Designing a minibinder for a TraR/DksA zinc finger protein

The target is the TraR/DksA C4-type zinc finger protein from Sulfurovum sp.

Target sequence: MLNTKLEKDRLSIKTKLDKELIQTNAQIEELGSFADVVSPESSLGDVISFDPMNKEEVCQRELKRAYIRKRKLLFMLEHLEDISSFLCNVCGKEIAIERLLLMPKAGRCGDCATAS

Starting binder: EEQEEEEEEEEEERQEQIKTNIQPIAILLRARAKYVKALQKLIRRLMRAIRSGGEGSEEKAKRLIKKIKKVIRYLAKIATLFAKRLRKLARLLQ

Predicted structure:
Amino acid sequence: MLNTKLEKDRLSIKTKLDKELIQTNAQIEELGSFADVVSPESSLGDVISFDPMNKEEVCQRELKRAYIRKRKLLFMLEHLEDISSFLCNVCGKEIAIERLLLMPKAGRCGDCATAS
Amino acid sequence: EEQEEEEEEEEEERQEQIKTNIQPIAILLRARAKYVKALQKLIRRLMRAIRSGGEGSEEKAKRLIKKIKKVIRYLAKIATLFAKRLRKLARLLQ
């Protein structure tokens, strides 16, 4: 019984982490495409020019945040054998991935953390 | 009161996401305008090459067509990025 519950919890959490990683990779690709459209091929230089890359700083911050998020998700996948860090120590339910991304050692789900 | 505080925090998060999406949309609008102007210039040059005729004009037209195809690909990519950002903004403005 306990091994079966642990296996179900690991699978559930892994599925959510994989989904989040896919979404994060898609975000990184989108931001790369954004950079492409403001840095056209040099062969078009006689008909189009953009100011230096000064306006891309916002997109650079988004890209940096996406890579940080990716690194955190990969770390969680590597440490999924320590399932207790992914479960609420009060109610036993999964701690939301977004909560763990902000507070890796939260220990409690959002509901239990606000119940007192 | 606890519900009111959570609703206020959700509204602040929504407003922050709106602000974060405005600048990329503005950049895409300006980029689109530049590519449209480039396309107009290339089309005018192509029309002149066709009208003038002669041996060199055919090669000039081929080079211009290649550039036009590249500009169209950039406009298509902008359209995709623009649609994604507009859909997100529309959901946030609901």

Every structure and outcome here is computed, with no laboratory measurement behind it.

Binder Y35, in the first helix, rests on target V37, P40, I48 and F50. In the second helix, K67 pairs with target D46, and Y74 lies against target V37, P40 and L44. Both tyrosines also hydrogen-bond to the target backbone. What does Y35->K + K67->R + Y74->F do to predicted affinity?

Prediction: Lowers it sharply, so the starting design remains the incumbent, the best so far. The candidate cannot be placed reliably on the target. Losing an aromatic ring and both hydroxyls may be responsible, but the substitutions cannot be judged separately.

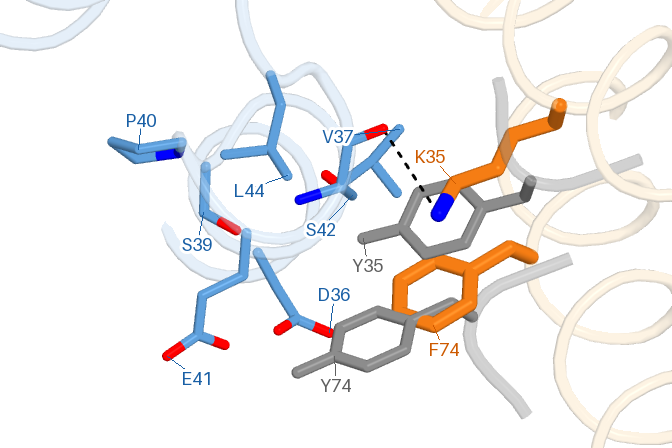
Y74->F and Y35->K near target V37, P40, E41 and L44, with old side chains gray, new ones orange and target residues blue. Only one of the repeated predictions is pictured each time, with dashes for its possible hydrogen bonds; the description keeps to bonds found in a majority of the models.

Binder L28 touches target F34, L81 covers target S33, F34 and V37, and R85 pairs with target E30 and E62. Would L28->F + L81->R + R85->K make the modelled binding worse or better?

Prediction: Much worse, and the candidate is dropped. F28 still meets target F34, but R81 leaves F34 and V37 for polar bonds to S33 and D36, and K85 keeps only E30. A new salt bridge may be poor compensation for uncovering a hydrophobic patch.

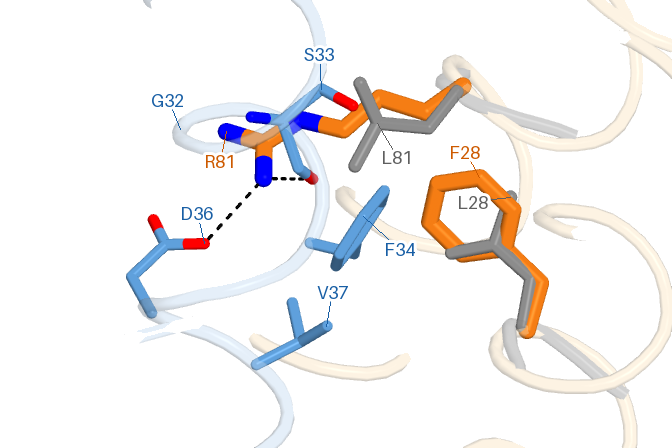
L81->R and L28->F near target S33, F34, D36 and V37, with the old binder laid onto the new pose.

Binder R30 sits near the like charge of target K55, while E16 and K88 have no steady partners. Is E16->R + R30->E + K88->R predicted to strengthen or weaken binding?

Prediction: Strengthen it, making this the incumbent. Binder E30 now forms a salt bridge with target K55, and R88 with target E30, while R16 stays free. The binder's N-terminal end also gains contacts with target R99 and A113. Turning repulsion into attraction plausibly helps, though no substitution is tested alone.

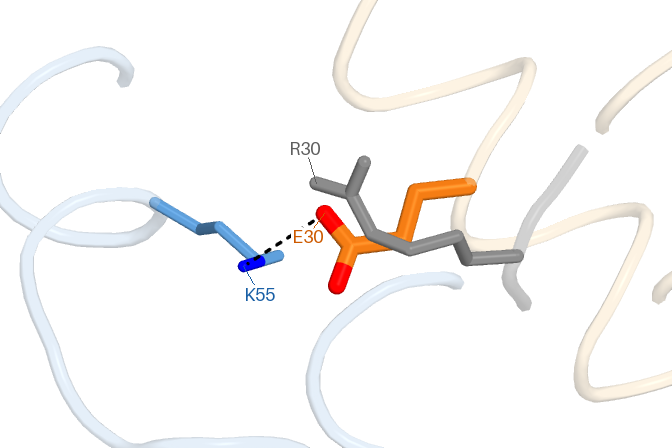
R30->E beside target K55.

Binder I27, in the first helix, lies against target F34, K55 and V58. What does I27->Q do to predicted affinity?

Prediction: Lowers it, and I27 stays. Glutamine keeps only the contact with target F34. Its polar amide probably suits this largely nonpolar site less well than a branched hydrocarbon.

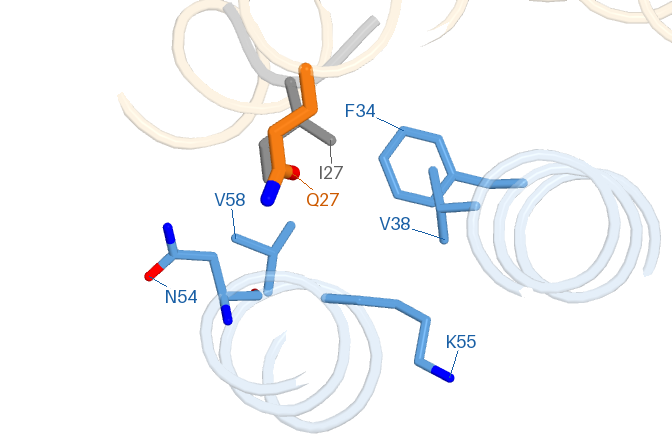
I27->Q among target F34, K55 and V58.

Binder P24, about a turn earlier, touches target F34. Would P24->L make the modelled binding worse or better?

Prediction: Better, and L24 joins the incumbent. Leucine reaches both target F34 and V58, and removing a proline probably steadies the helix. Elsewhere, binder R16 gains a salt bridge to target E62, while R85 loses that partner and R88 loses target E30.

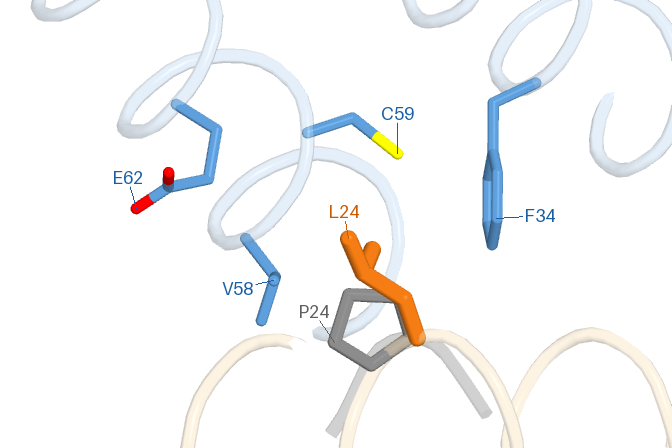
P24->L near target F34, V58 and E62.

Binder L28 also leans on target F34. Is L28->F alone predicted to strengthen or weaken binding?

Prediction: Weaken it, so L28 stays. The ring still touches target F34, but binder Y35 loses target P40 and binder L81 loses target V37. The extra bulk seems to disturb neighboring packing.

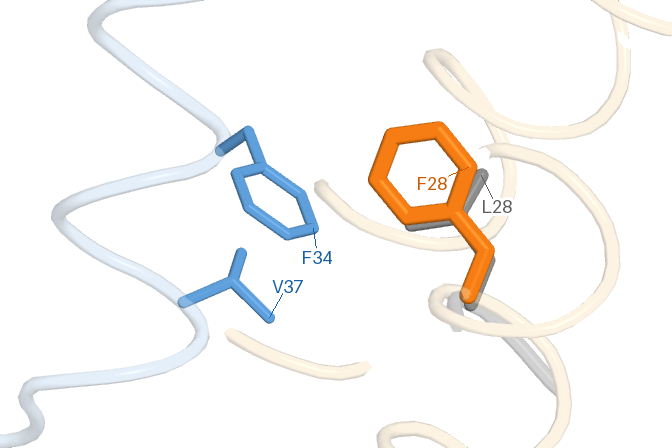
L28->F beside target F34 and V37.

Near the binder's N-terminus, E6 pairs with target R99 and touches M103. What does E6->F do to predicted affinity?

Prediction: Leaves it about the same, and E6 stays. The ring lies across target R99, L102 and M103, and binder E2 takes up a salt bridge to R99, but binder E9 loses L102 and M103. Gains and losses appear to cancel.

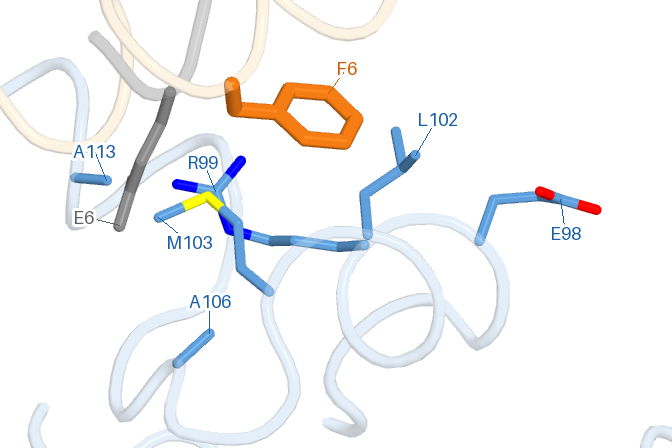
E6->F near target R99, L102 and M103.

Binder E6 contacts target R99 and M103, and farther along the helix A38 sits against target V47. Would E6->W + A38->R make the modelled binding worse or better?

Prediction: Worse, and neither is kept. W6 rests on target R99 and M103, R38 still touches V47, and binder E9 again loses its contacts. Since phenylalanine is tolerated at 6, a long charged residue beside V47 is suspect, though the larger tryptophan could also contribute.

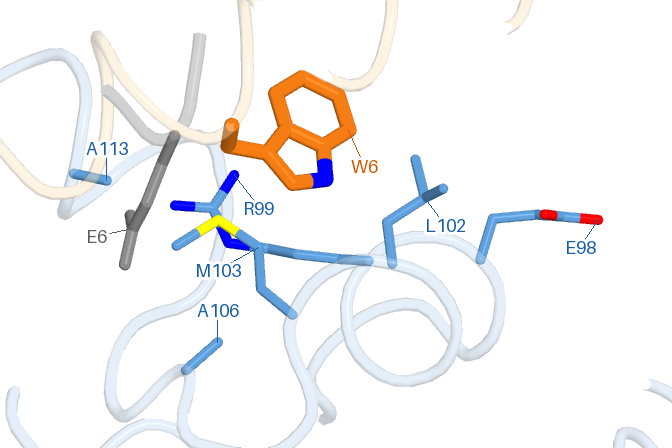
E6->W near target R99, L102 and M103.

Binder E9 lies on target L102 and M103, L28 on target F34, and R88 grazes target Q27. Is E9->D + L28->N + R88->F predicted to strengthen or weaken binding?

Prediction: Weaken it, and the incumbent stands. D9 and N28 only brush target L102 and F34 respectively, and F88 finds no lasting partner. Binder Y35 and L81 lose the same contacts as with L28->F, suggesting that leucine's fit at 28 supports its neighbors.

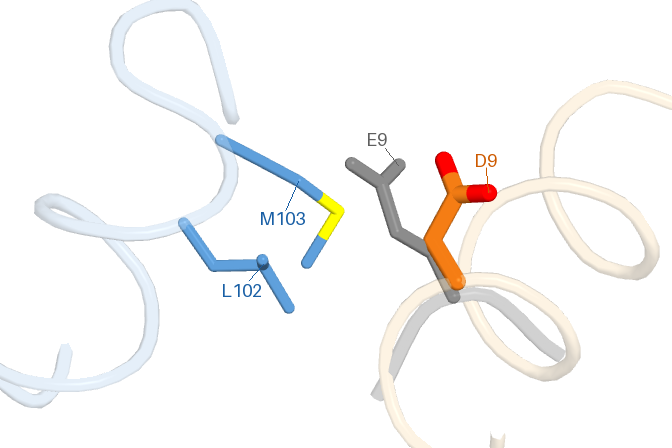
E9->D beside target L102 and M103.

Binder E10 pairs with target R99 and touches L102 and M103, while L81 spans target E30, S33, F34 and V37. What does E10->D + L81->A do to predicted affinity?

Prediction: Lowers it greatly, so both are discarded. D10 hardly reaches target R99 and L102, and A81 makes no stable contact. Both side chains are probably too short, thinning two separate parts of the interface at once.

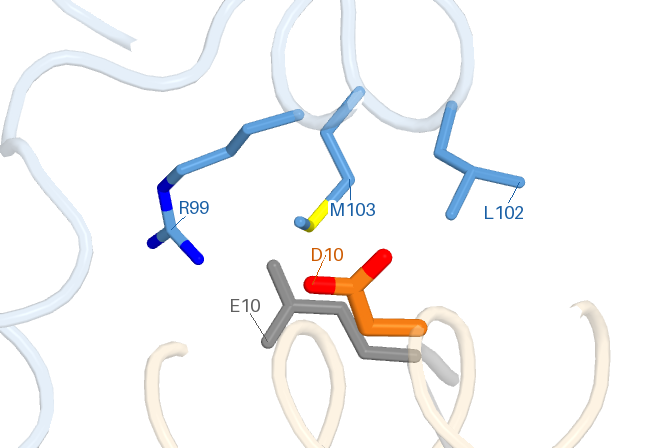
E10->D near target R99, L102 and M103.

Binder R16 pairs with target E62 and lies against the like-charged R65. In the second helix, V71 touches target L44. Would R16->L + V71->W make the modelled binding worse or better?

Prediction: Far worse, and the incumbent is unchanged. L16 gives up the salt bridge. W71 still meets target L44, but binder A31, K34 and Y35 each lose a contact with the target loop running from P40 to F50. Tryptophan may crowd that loop, although the lost charge pair could matter too.

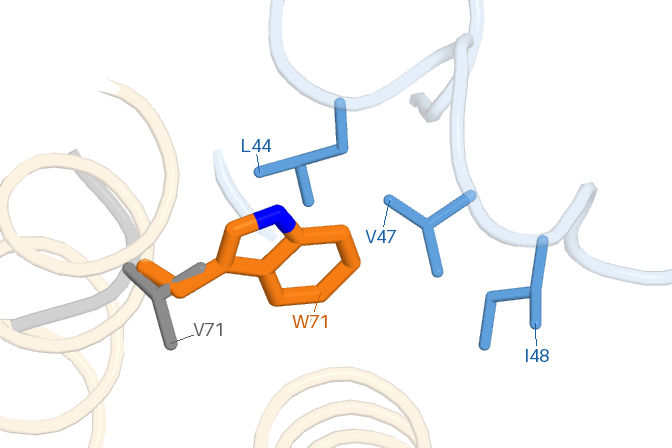
V71->W near target L44, V47 and I48.

In the incumbent, binder I27 touches target F34 and K55. Is I27->L predicted to strengthen or weaken binding?

Prediction: Neither; binding stays about the same, and I27 remains. Leucine keeps target K55 and trades F34 for V38. Set beside the glutamine result, this suggests that hydrophobicity matters more here than exact branching.

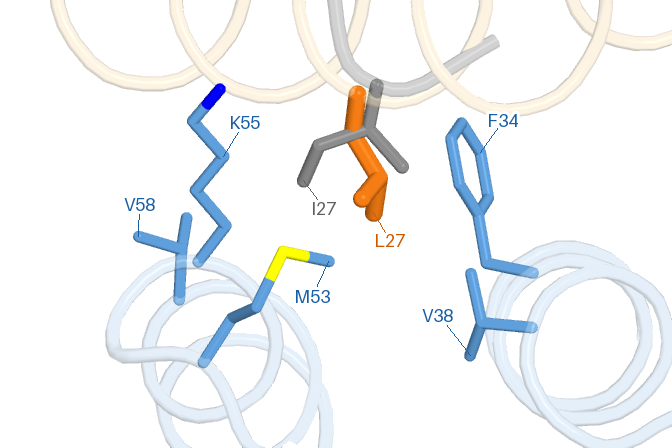
I27->L among target F34, V38, K55 and V58.

Binder E13 touches target L102. Binder Y74 rests on target V37, P40 and L44 and hydrogen-bonds to the backbone of E41. What does E13->L + Y74->F do to predicted affinity?

Prediction: Lowers it, and neither is kept. L13 has no steady partner, and binder E9 loses its contacts too. F74 stays against the target but loses P40 and, lacking a hydroxyl, the hydrogen bond. That bond may help position the target loop, though either substitution could explain the decline.

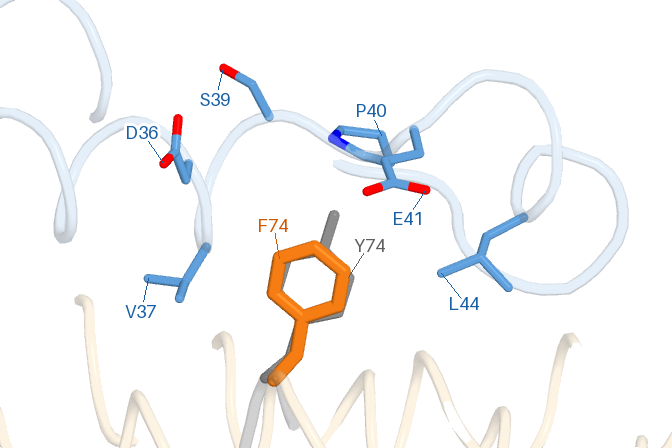
Y74->F near target V37, P40, E41 and L44.

Binder E10 contacts target R99, L102 and M103, while K67 touches target L44 and pairs with D46. Would E10->L + K67->Q make the modelled binding worse or better?

Prediction: Neither, so the incumbent stands. L10 touches the same residues, while binder E7 picks up a salt bridge to target R99. Q67 keeps target L44 and hydrogen-bonds to the backbone of S43. Both original salt bridges seem replaceable when packing survives and other polar contacts form.

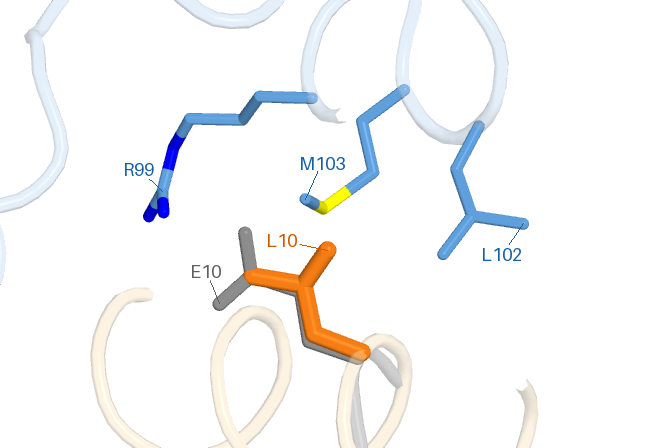
E10->L near target R99, L102 and M103.

Binder E9 lies against target L102 and M103. Is E9->L predicted to strengthen or weaken binding?

Prediction: Neither, and E9 stays. Leucine touches only target M103. Glutamate's methylene groups may already supply what packing this spot offers.

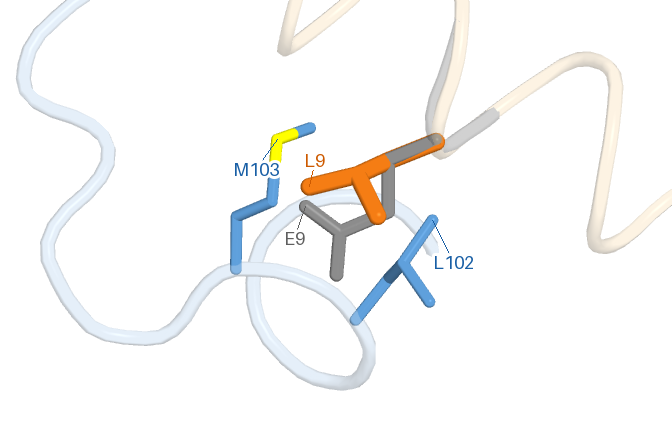
E9->L beside target L102 and M103.

Binder E7 skims target T114, and R85, in the second helix, pairs with target E30. What does E7->N + R85->F do to predicted affinity?

Prediction: Raises it, and both enter the incumbent. N7 hydrogen-bonds to target R99, while F85 gives up the salt bridge to rest on target F34. The ring plausibly extends the hydrophobic cluster around F34, but either substitution could account for the gain.

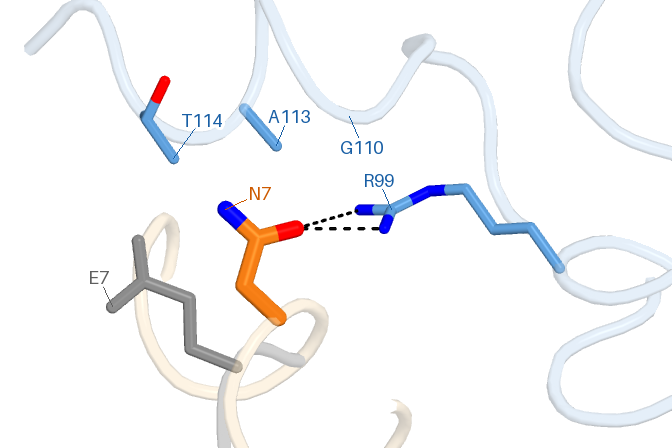
E7->N near target R99, A113 and T114.

Binder L81, a turn from F85, covers target E30, S33, F34 and V37. Would L81->S make the modelled binding worse or better?

Prediction: Worse, so L81 stays. Serine hydrogen-bonds to target E30 but loses all of leucine's packing. Together with the arginine and alanine candidates, this points to a need for a sizeable nonpolar side chain.

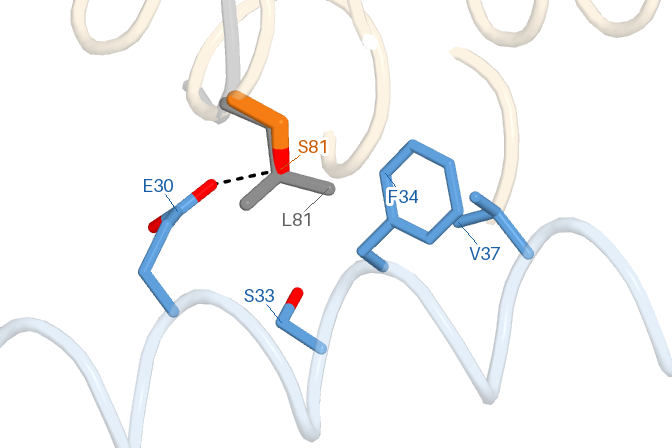
L81->S near target E30, S33, F34 and V37.

Binder N7 hydrogen-bonds to target R99. Binder K34 lies on target I48 and F50 and bonds to the backbone of S49. Is N7->R + K34->A predicted to strengthen or weaken binding?

Prediction: Neither, and the incumbent stands. R7 shifts to target T114, A34 keeps only target F50, and binder E6 gains a salt bridge to target R108. Both lost hydrogen bonds look dispensable, unless the new contacts mask their cost.

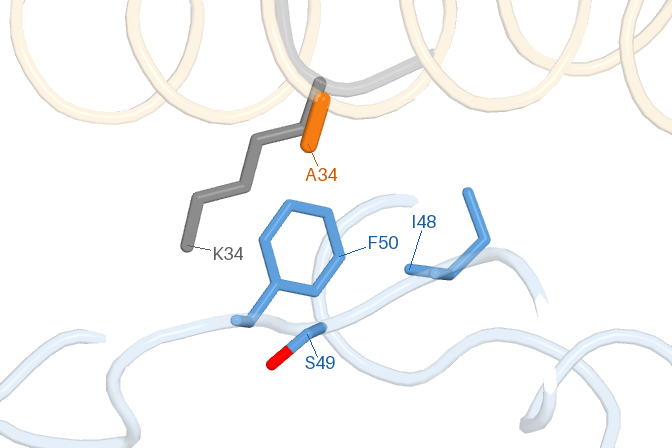
K34->A near target I48, S49 and F50.

The best design overall carries E7->N + E16->R + P24->L + R30->E + R85->F + K88->R. It has a confidently modelled interface and is predicted to bind far better than the start.

Final binder: EEQEEENEEEEEERQRQIKTNIQLIAILLEARAKYVKALQKLIRRLMRAIRSGGEGSEEKAKRLIKKIKKVIRYLAKIATLFAKFLRRLARLLQ

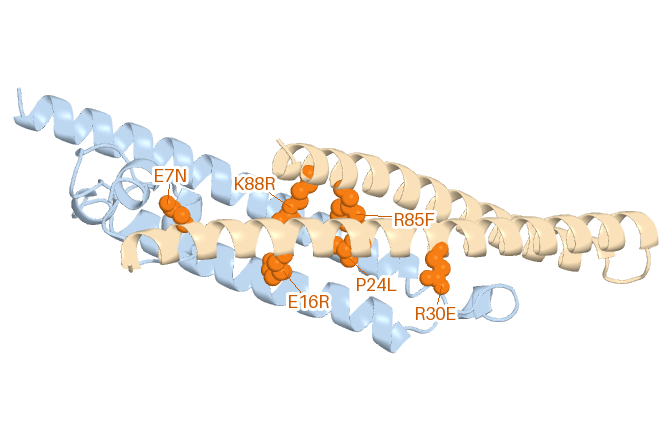
The final complex, with the target pale blue, the binder pale orange and side chains that differ from the start as orange spheres.

The predictions favor hydrophobic cover around target F34, V37 and V58: leucine at binder positions 24, 28 and 81, and isoleucine or leucine at 27. Phenylalanine at 85 joins this cluster, with less direct evidence. Avoid small or polar residues here, and extra bulk at 28.

Along the target stretch from V37 to F50, they favor keeping binder Y35 and Y74, with their packing and backbone hydrogen bonds, and the compact A38 and V71. Candidates changing these fare worse, though always with other substitutions present.

Around the edges, the favored design matches charges, setting binder E30 against target K55 and binder R16 against target E62. The N-terminal contacts with target R99, L102 and M103 are more forgiving: hydrophobic replacements at binder 6, 9 and 10 bring no predicted gain, while shortening 9 or 10 to aspartate loses contact and appears only in weaker candidates.